# Side-chain replacements in a nanobody against a cyanobacterial acetyltransferase

Our target was a putative acetyltransferase from Cyanophyceae.

Target sequence, possibly a single domain of the protein: MTKPQWATLSTEFIAQARQHLHYQAFVAEVAGTIVGSAGGQRFDGLYPWIFSYSDRQYGYIWGIYVEPDYRHRGIATRLTQLTVEHLRGIGCTRVVLNAAPKARPLYQRLGFIDSNLMQLDLNETKLP

Starting nanobody, numbered sequentially rather than by an antibody scheme: EVQLVESGGGLVQAGGSLRLSCVASGIISDDHTMAWYRQPPGNERDWVATILGDVLFYADSVKGRFTVSRDNAKNTLYLQMNSLEPEDTATYYCWDYQREIWGQGTLVTVSS

Predicted structure:
């Protein structure tokens, strides 16, 4: 059995993210048992140059997970809100995440919208 | 107008424990979302822990060392802080999500 997604981060990665990217992890607990988690940090990879627009300070949310028996109690919503509050507090103006299809309604209710990002798999694609 | 008053801060050696209290002048209940934040010297205010009913939320850096709890009969929120480290040095604030009010803060200093 694998640990929650935030637990897959190495101690070294977490320390670097906390120092340079303001990484923060959040856990939800019921009666002493961890039942959910989330993480967030600044996201510098989308725009590697000094940003020409102040409205493009991105944060990224990772690893939002809630144990199946504890879903539909607002825990995922609260974890997301806590992560967004953290990212807003460190100066982010936008937040991005990769949503599982079944989780999209939760994020839409919080005001997330689809973006225009497209991807190309370089291992399988030969440009014409 | 409801006010929040924190207490229990002080100077403690690394490895020590403190219990912070936040007394509300109005009613708090299980439906009421309350939180602890902290502001290290010269830094931004960071979230520490939140309580909503029987669900407890923790920042990863304090999970396992800090415990948030409440006593609704006393309108009091607690933060039990164990295994304190110098990095825990901060002014600790109580936050009421519904009323959107902060307490005045209580200073915790952890010496090595």
């Amino acid at each position: 059995m694998t640990k929650p997604q935030w637990a897959t981060l190495s101690t070294e990665f977490i320390a670097q993210a906390r120092q340079h990217l303001h990484y923060q992890a959040f856990v939800a607990e019921v009666a002493g048992t961890i039942v959910g988690s989330a993480g967030g940090q600044r996201f510098d990879g989308l725009y590697p140059w000094i940003f020409s627009y102040s409205d493009r300070q991105y944060g990224y949310i990772w690893g939002i997970y809630v144990e199946p028996d504890y879903r539909h109690r607002g825990i995922a919503t609260r974890l997301t809100q806590l992560t967004v509050e953290h990212l807003r507090g460190i100066g982010c103006t936008r937040v991005v995440l990769n949503a599982a299809p079944k989780a999209r309604p939760l994020y839409q209710r919080l005001g997330f919208i689809d973006s225009n990002l497209m991807q190309l798999d370089l291992n399988e694609t030969k440009l014409p | 107008e409801v006010q929040l008053v924190e207490s229990g801060g002080g100077l403690v050696q690394a490895g020590g424990s403190l219990r912070l209290s936040c007394v509300a002048s109005g009613i708090i209940s299980d439906d009421h979302t309350m939180a602890w934040y902290r502001q290290p010297p010269g830094n931004e205010r960071d979230w520490v822990a939140t309580i909503l009913g029987d669900v407890l939320f923790y920042a990863d850096s304090v999970k396992g060392r800090f415990t948030v709890s409440r006593d609704n009969a006393k309108n009091t929120l607690y933060l039990q802080m164990n295994s304190l480290e110098p990095e825990d040095t901060a002014t600790y604030y109580c936050w009421d999500y519904q009323r959107e009010i902060w307490g005045q803060g209580t200073l915790v200093t952890v010496s090595s």

Every structure and every effect on binding described here came from computational prediction, and none was measured.

## Step 1: L56R

We began in the nanobody's CDR2 with L56R, and predicted binding was essentially unchanged. Leucine had made a backbone-to-backbone hydrogen bond with the target's E29, and arginine kept it. Such a bond does not use the side chain, which may explain the tolerance. We stayed with the starting design as the parent sequence.

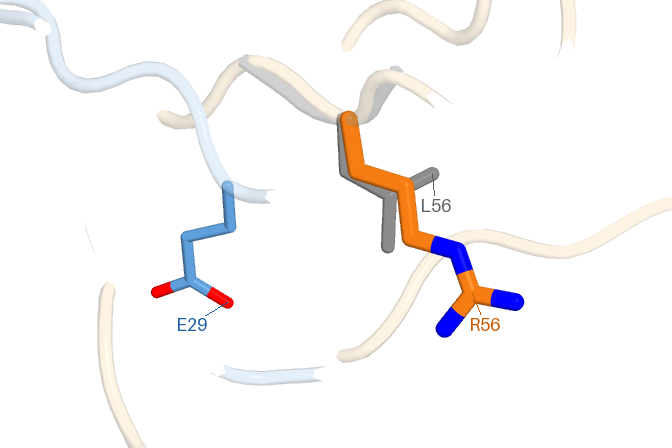
L56R is shown by the target's E29, with the old side chain in gray, the new one in orange and the target in blue. Only one of the repeated predictions is pictured each time, with dashes for its possible hydrogen bonds; a bond that most other predictions lack is treated as absent in the text.

## Step 2: F57Y

Next door, F57Y was predicted to improve binding. The phenylalanine had lain between the target's strand residue A28 and its helix residues I75, R78, L79 and L82. Tyrosine kept these contacts except for I75, and its hydroxyl showed no new hydrogen bond, so the contacts did not explain the gain. Y57 entered the parent sequence.

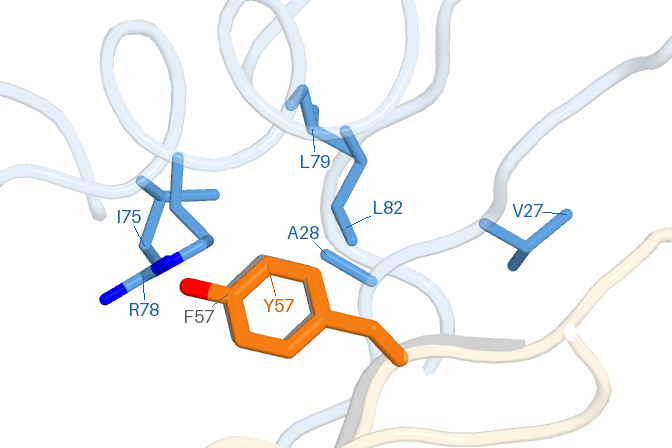
F57Y is shown among the target's V27, A28, I75, R78, L79 and L82.

## Step 3: Y57E and Y97L

Combining Y57E with Y97L in CDR3 was predicted to impair binding severely. The model could no longer place the nanobody reliably. Y97 had only grazed the target's R78 and L82, whereas Y57 had covered a largely nonpolar patch. Putting a charge there was the likelier problem, though the pair could not prove it. We kept neither replacement.

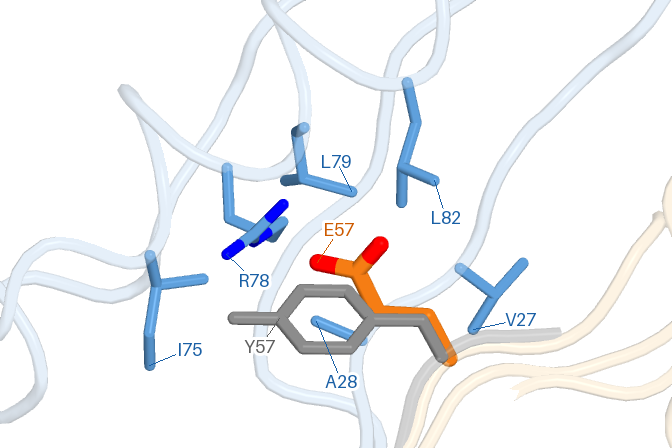
Y57E is overlaid on the parent's pose, near the target's A28, R78, L79 and L82.

## Step 4: V55F and Y58L

With V55F and Y58L, both in CDR2, predicted binding was sharply reduced. V55 had nestled against the target's V30 and I75, while Y58 had touched its E29 and formed a backbone hydrogen bond with its V27. No dependable pose emerged. Crowding at 55 or losing the ring at 58 could have been responsible, and we discarded both.

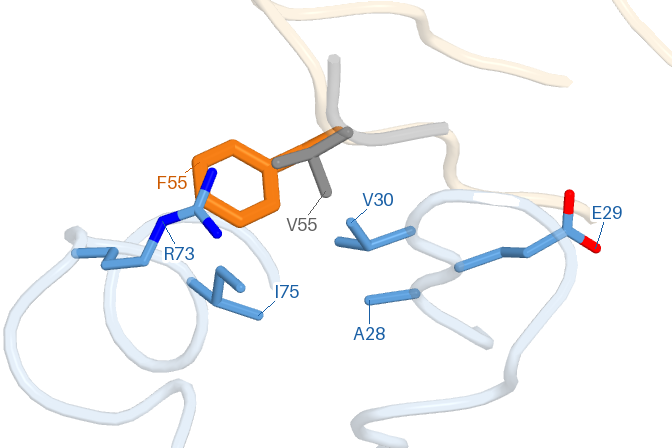
V55F is overlaid on the parent's pose, near the target's V30, R73 and I75.

## Step 5: V55W

On its own, V55W was predicted to be highly damaging. Valine's contacts with the target's V30 and I75 gave way to an uncertain docking. Tryptophan is hydrophobic too, so the trouble was probably its bulk in a space suited to a compact side chain. Valine stayed.

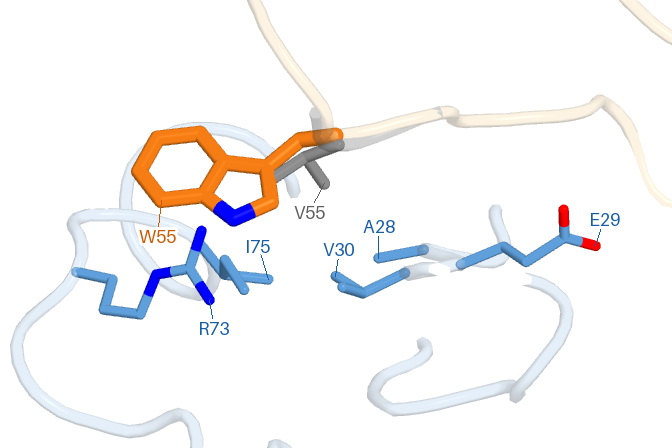
V55W is overlaid on the parent's pose, beside the target's V30 and I75 and their neighbors.

## Step 6: V55R and Y57W

The pair V55R and Y57W was predicted to weaken binding greatly, and no convincing complex formed. Arginine brought length and charge to valine's nonpolar spot, near the target's own R73. Tryptophan enlarged the ring that had rested against the target's A28 and helix. Either could have been a poor fit, and the parent sequence stood.

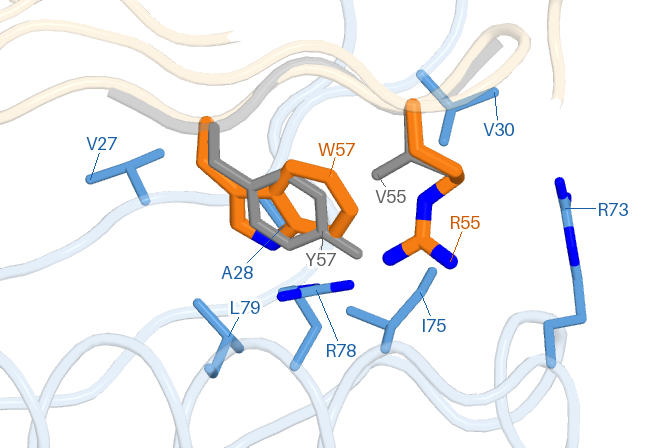
Y57W and V55R are overlaid on the parent's pose, near the target's A28, V30, R73, I75, R78 and L79.

## Step 7: L52F

L52F, in CDR2, was predicted to be tolerated, with no clear gain. Leucine had just brushed the target's R78, and phenylalanine found no consistent partner. This position seemed to lie at the margin of the interface, and we left it as leucine.

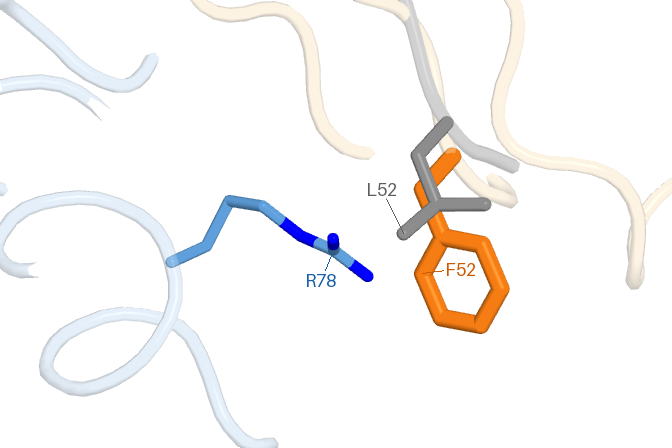
L52F is shown with the target's R78.

## Step 8: L56I and A59M

Together, L56I and A59M were predicted to strengthen binding. Isoleucine preserved the backbone bond to the target's E29. At 59, also in CDR2, alanine had scarcely reached the target's Q24 and A25, but the longer methionine settled against Q24. That added contact was a plausible source of the gain, although this step did not separate the two replacements. Both joined the parent sequence.

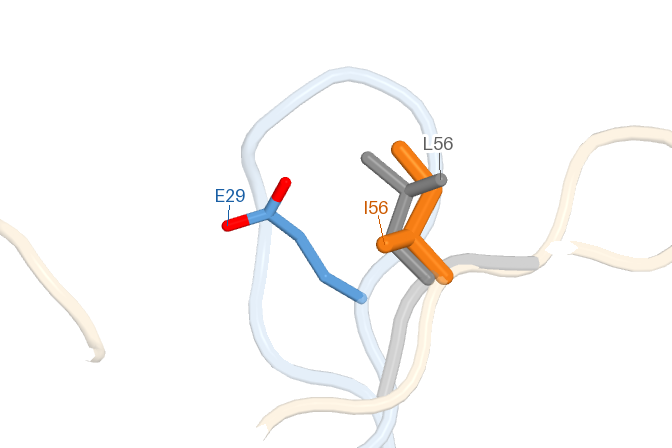
L56I is shown beside the target's E29.

## Step 9: Y57F and M59A

When Y57F and M59A restored two original residues, predicted binding was greatly reduced. Phenylalanine regained its contact with the target's I75, while alanine gave up the close fit against the target's Q24. Touching more residues at 57 evidently did not rescue the pair, so we retained Y57 and M59.

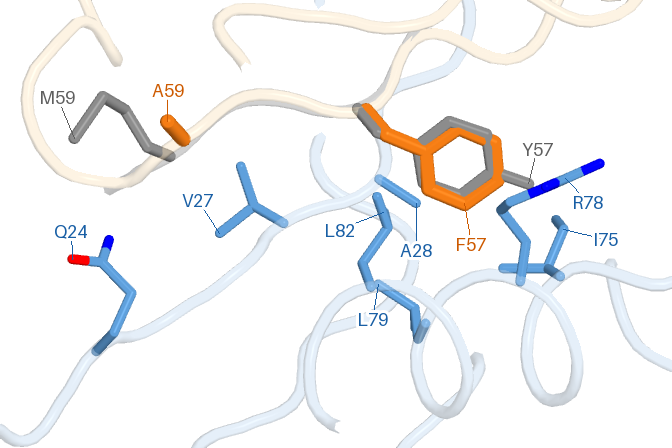
Y57F and M59A are shown with the target's Q24, V27, A28, I75, R78, L79 and L82.

## Step 10: D54Q and Y57F

D54Q with Y57F was predicted to impair binding heavily. D54, in CDR2, had formed a salt bridge with R73 in a target loop. Neutral glutamine lost it and only skimmed the target's E29, V30 and A31, while F57 again added I75. The missing charge pair may have mattered, but phenylalanine had already fared worse than tyrosine. Neither was carried forward.

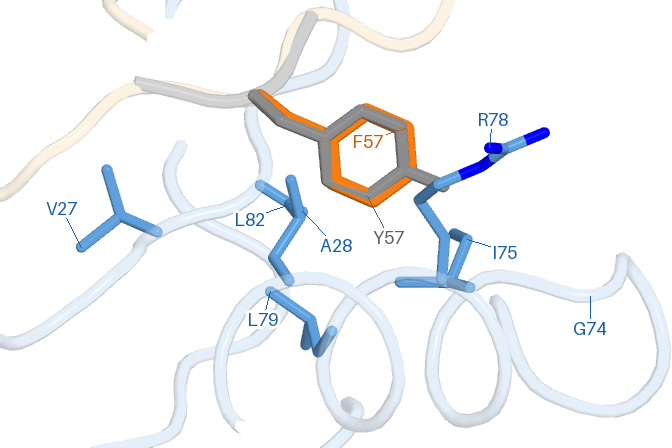
Y57F is shown among the target's A28, I75, R78, L79 and L82.

## Step 11: Y57R and Y58H

Replacing adjacent tyrosines through Y57R and Y58H was predicted to be very damaging, and it left the binding mode unresolved. Arginine would have put a positive charge against the target's leucines and near its R78. Histidine offered a smaller, more polar ring where Y58 had leaned on the target's V27 and E29. We could not divide the blame, and both tyrosines remained.

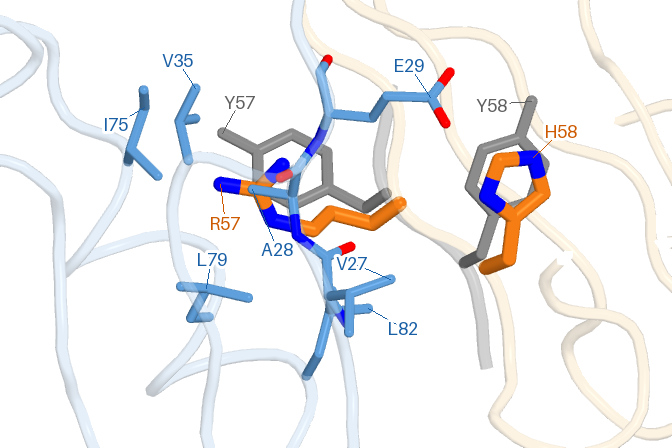
Y57R and Y58H are overlaid on the parent's pose, near the target's V27, A28, E29, I75, L79 and L82.

## Step 12: Y57V

Predicted binding fell steeply with Y57V alone, and the model settled on no trustworthy arrangement. Valine is nonpolar, but it was probably too short to span the target's A28, R78, L79 and L82 as the ring had. Hydrophobicity by itself seemed insufficient, and we dropped the replacement.

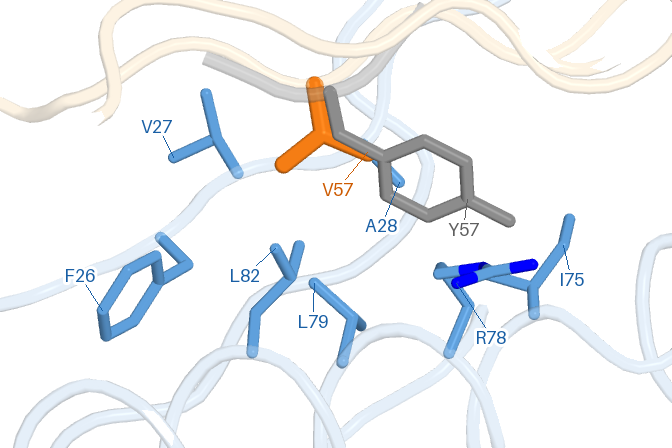
Y57V is overlaid on the parent's pose, near the target's A28, R78, L79 and L82.

## Step 13: T33I and Y57E

T33I, in CDR1, together with Y57E was predicted to weaken binding drastically. T33 had made only a glancing contact with the target's R78. As in step 3, a variant with glutamate in place of the ring could not be docked with confidence. That recurrence pointed toward position 57 without clearing T33I, and we took neither.

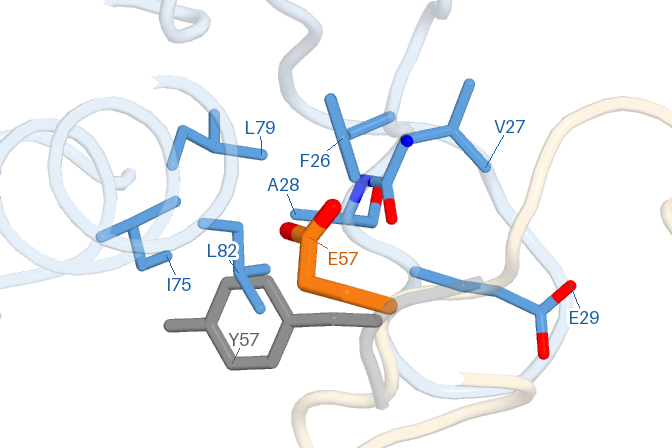
Y57E is overlaid on the parent's pose, near the target's F26, A28, I75, L79 and L82.

## Step 14: M59A

By itself, M59A was predicted to impair binding. Methionine's snug contact with the target's Q24 shrank to a light touch on Q24 and A25. This isolated position 59 and supported methionine's reach as a contributor in step 8. The loss was smaller than in step 9, suggesting that Y57F had added to that one. M59 stayed.

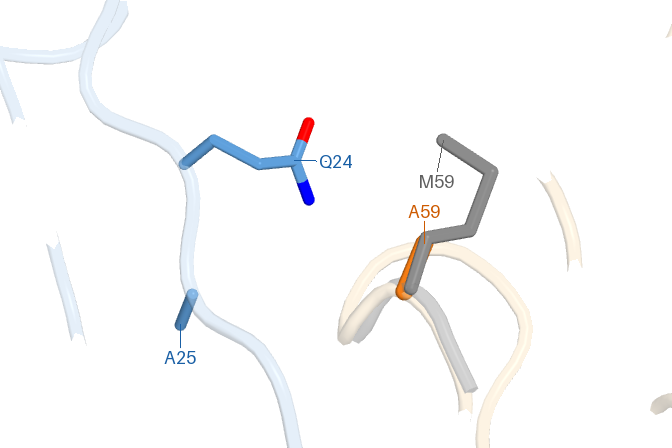
M59A is shown beside the target's Q24 and A25.

## Step 15: Y57Q

Y57Q was predicted to be severely damaging, with no reliable placement of the nanobody. Glutamine is uncharged, so charge could not be the only way to upset this position. A flexible polar chain presumably could not replace a broad ring against the target's A28, R78, L79 and L82. We kept tyrosine.

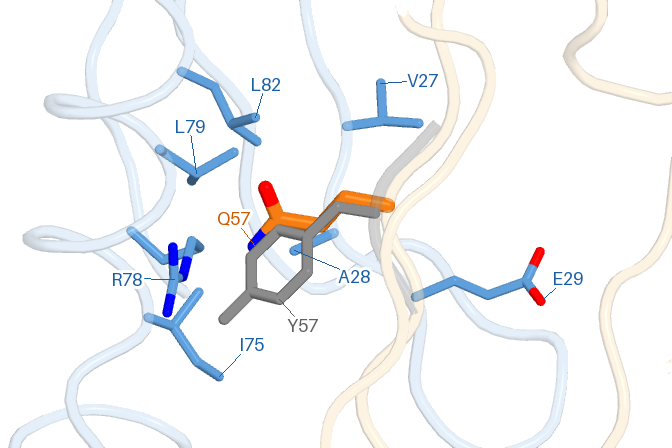
Y57Q is overlaid on the parent's pose, near the target's A28, I75, R78, L79 and L82.

## Step 16: T33V and D54L

For T33V with D54L, predicted binding was much reduced. Valine brushed the target's R78 just as threonine had. Leucine, however, lost the salt bridge to the target's R73 and merely grazed its E29, V30 and A31. Alongside step 10, this suggested that the acidic group mattered, though neither step changed D54 alone. The parent sequence was retained.

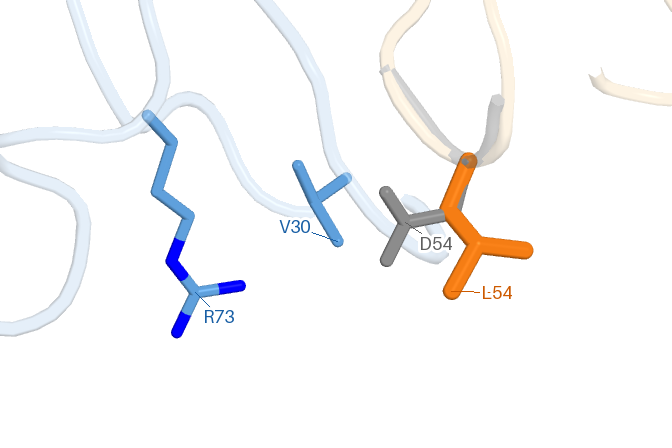
D54L is shown with the target's V30 and R73.

## Step 17: V55I

V55I left predicted binding about the same. Isoleucine held valine's contacts with the target's V30 and I75 and also reached its R73. The site apparently had room for one more carbon, though not for tryptophan. With no clear benefit, we kept valine.

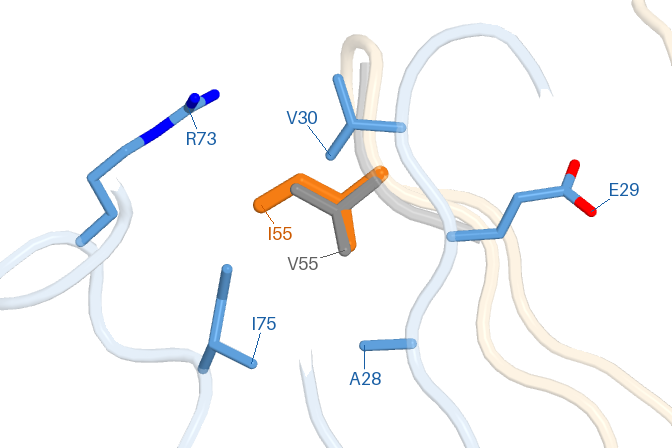
V55I is shown with the target's A28, E29, V30, R73 and I75.

## Step 18: T50Y and Y97A

T50Y in CDR2, paired with Y97A in CDR3, was predicted to be advantageous. Threonine had made no lasting contact, whereas tyrosine lay against L82 on the target's helix. Alanine gave up Y97's faint contact with the target's R78.

The nanobody's framework changed its contacts too. Y37 now touched and hydrogen-bonded to the target's E85, and D46 hydrogen-bonded to its H86. Meanwhile, the nanobody's Y58 stopped leaning on the target's V27 and E29 but kept its backbone bond. The nanobody may have shifted toward the helix, through the added ring, the removed one or both. We adopted both replacements.

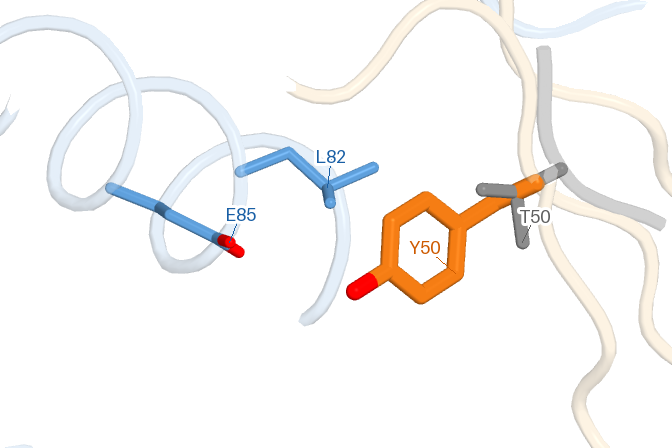
T50Y is shown with the target's L82 and E85.

## What this target asked of a binder

The best design carried T50Y, L56I, F57Y, A59M and Y97A. It was predicted to bind far better than the starting nanobody, with a confidently modelled interface.

Final sequence: EVQLVESGGGLVQAGGSLRLSCVASGIISDDHTMAWYRQPPGNERDWVAYILGDVIYYMDSVKGRFTVSRDNAKNTLYLQMNSLEPEDTATYYCWDAQREIWGQGTLVTVSS

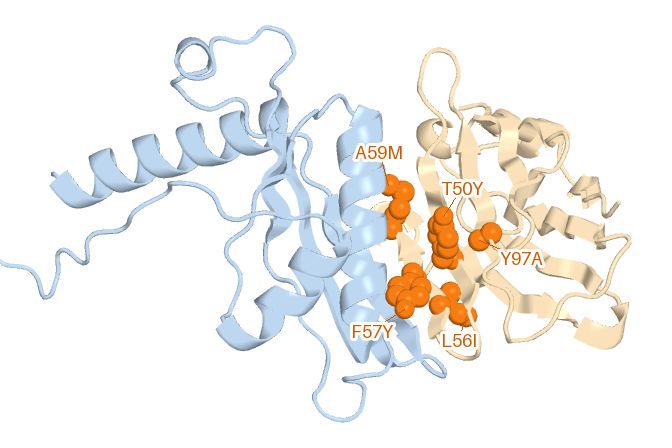
The final complex is shown with the target in pale blue, the nanobody in pale orange and the side chains that differ from the start as orange spheres.

The predictions favored a binder that ran along the target's strand while covering the neighboring helix. Backbone hydrogen bonds joined the nanobody's I56, Y58 and D60 to the target's E29, V27 and A25, and position 56 tolerated quite different side chains. At the center, the preference was for an aromatic ring at the nanobody's position 57, with tyrosine ahead of phenylalanine.

Around that ring, the predictions favored valine or isoleucine at 55 against the target's V30 and I75, and methionine's reach at 59 toward its Q24 and F26. The nanobody's W47 and Y50 covered the target's L82, and its Y37 and D46 supplied hydrogen bonds to E85 and H86 on the same helix. Salt bridges linked the nanobody's D54 to the target's R73, and its K63 to the target's E29. The framework contacts were seen in the models but never tested by replacement.

The predictions argued against small aliphatic or flexible polar side chains at 57, great bulk at 55 and shortening 59 to alanine. Charge at 57 and replacement of D54 or Y58 also looked unfavorable, although that evidence came only from paired replacements.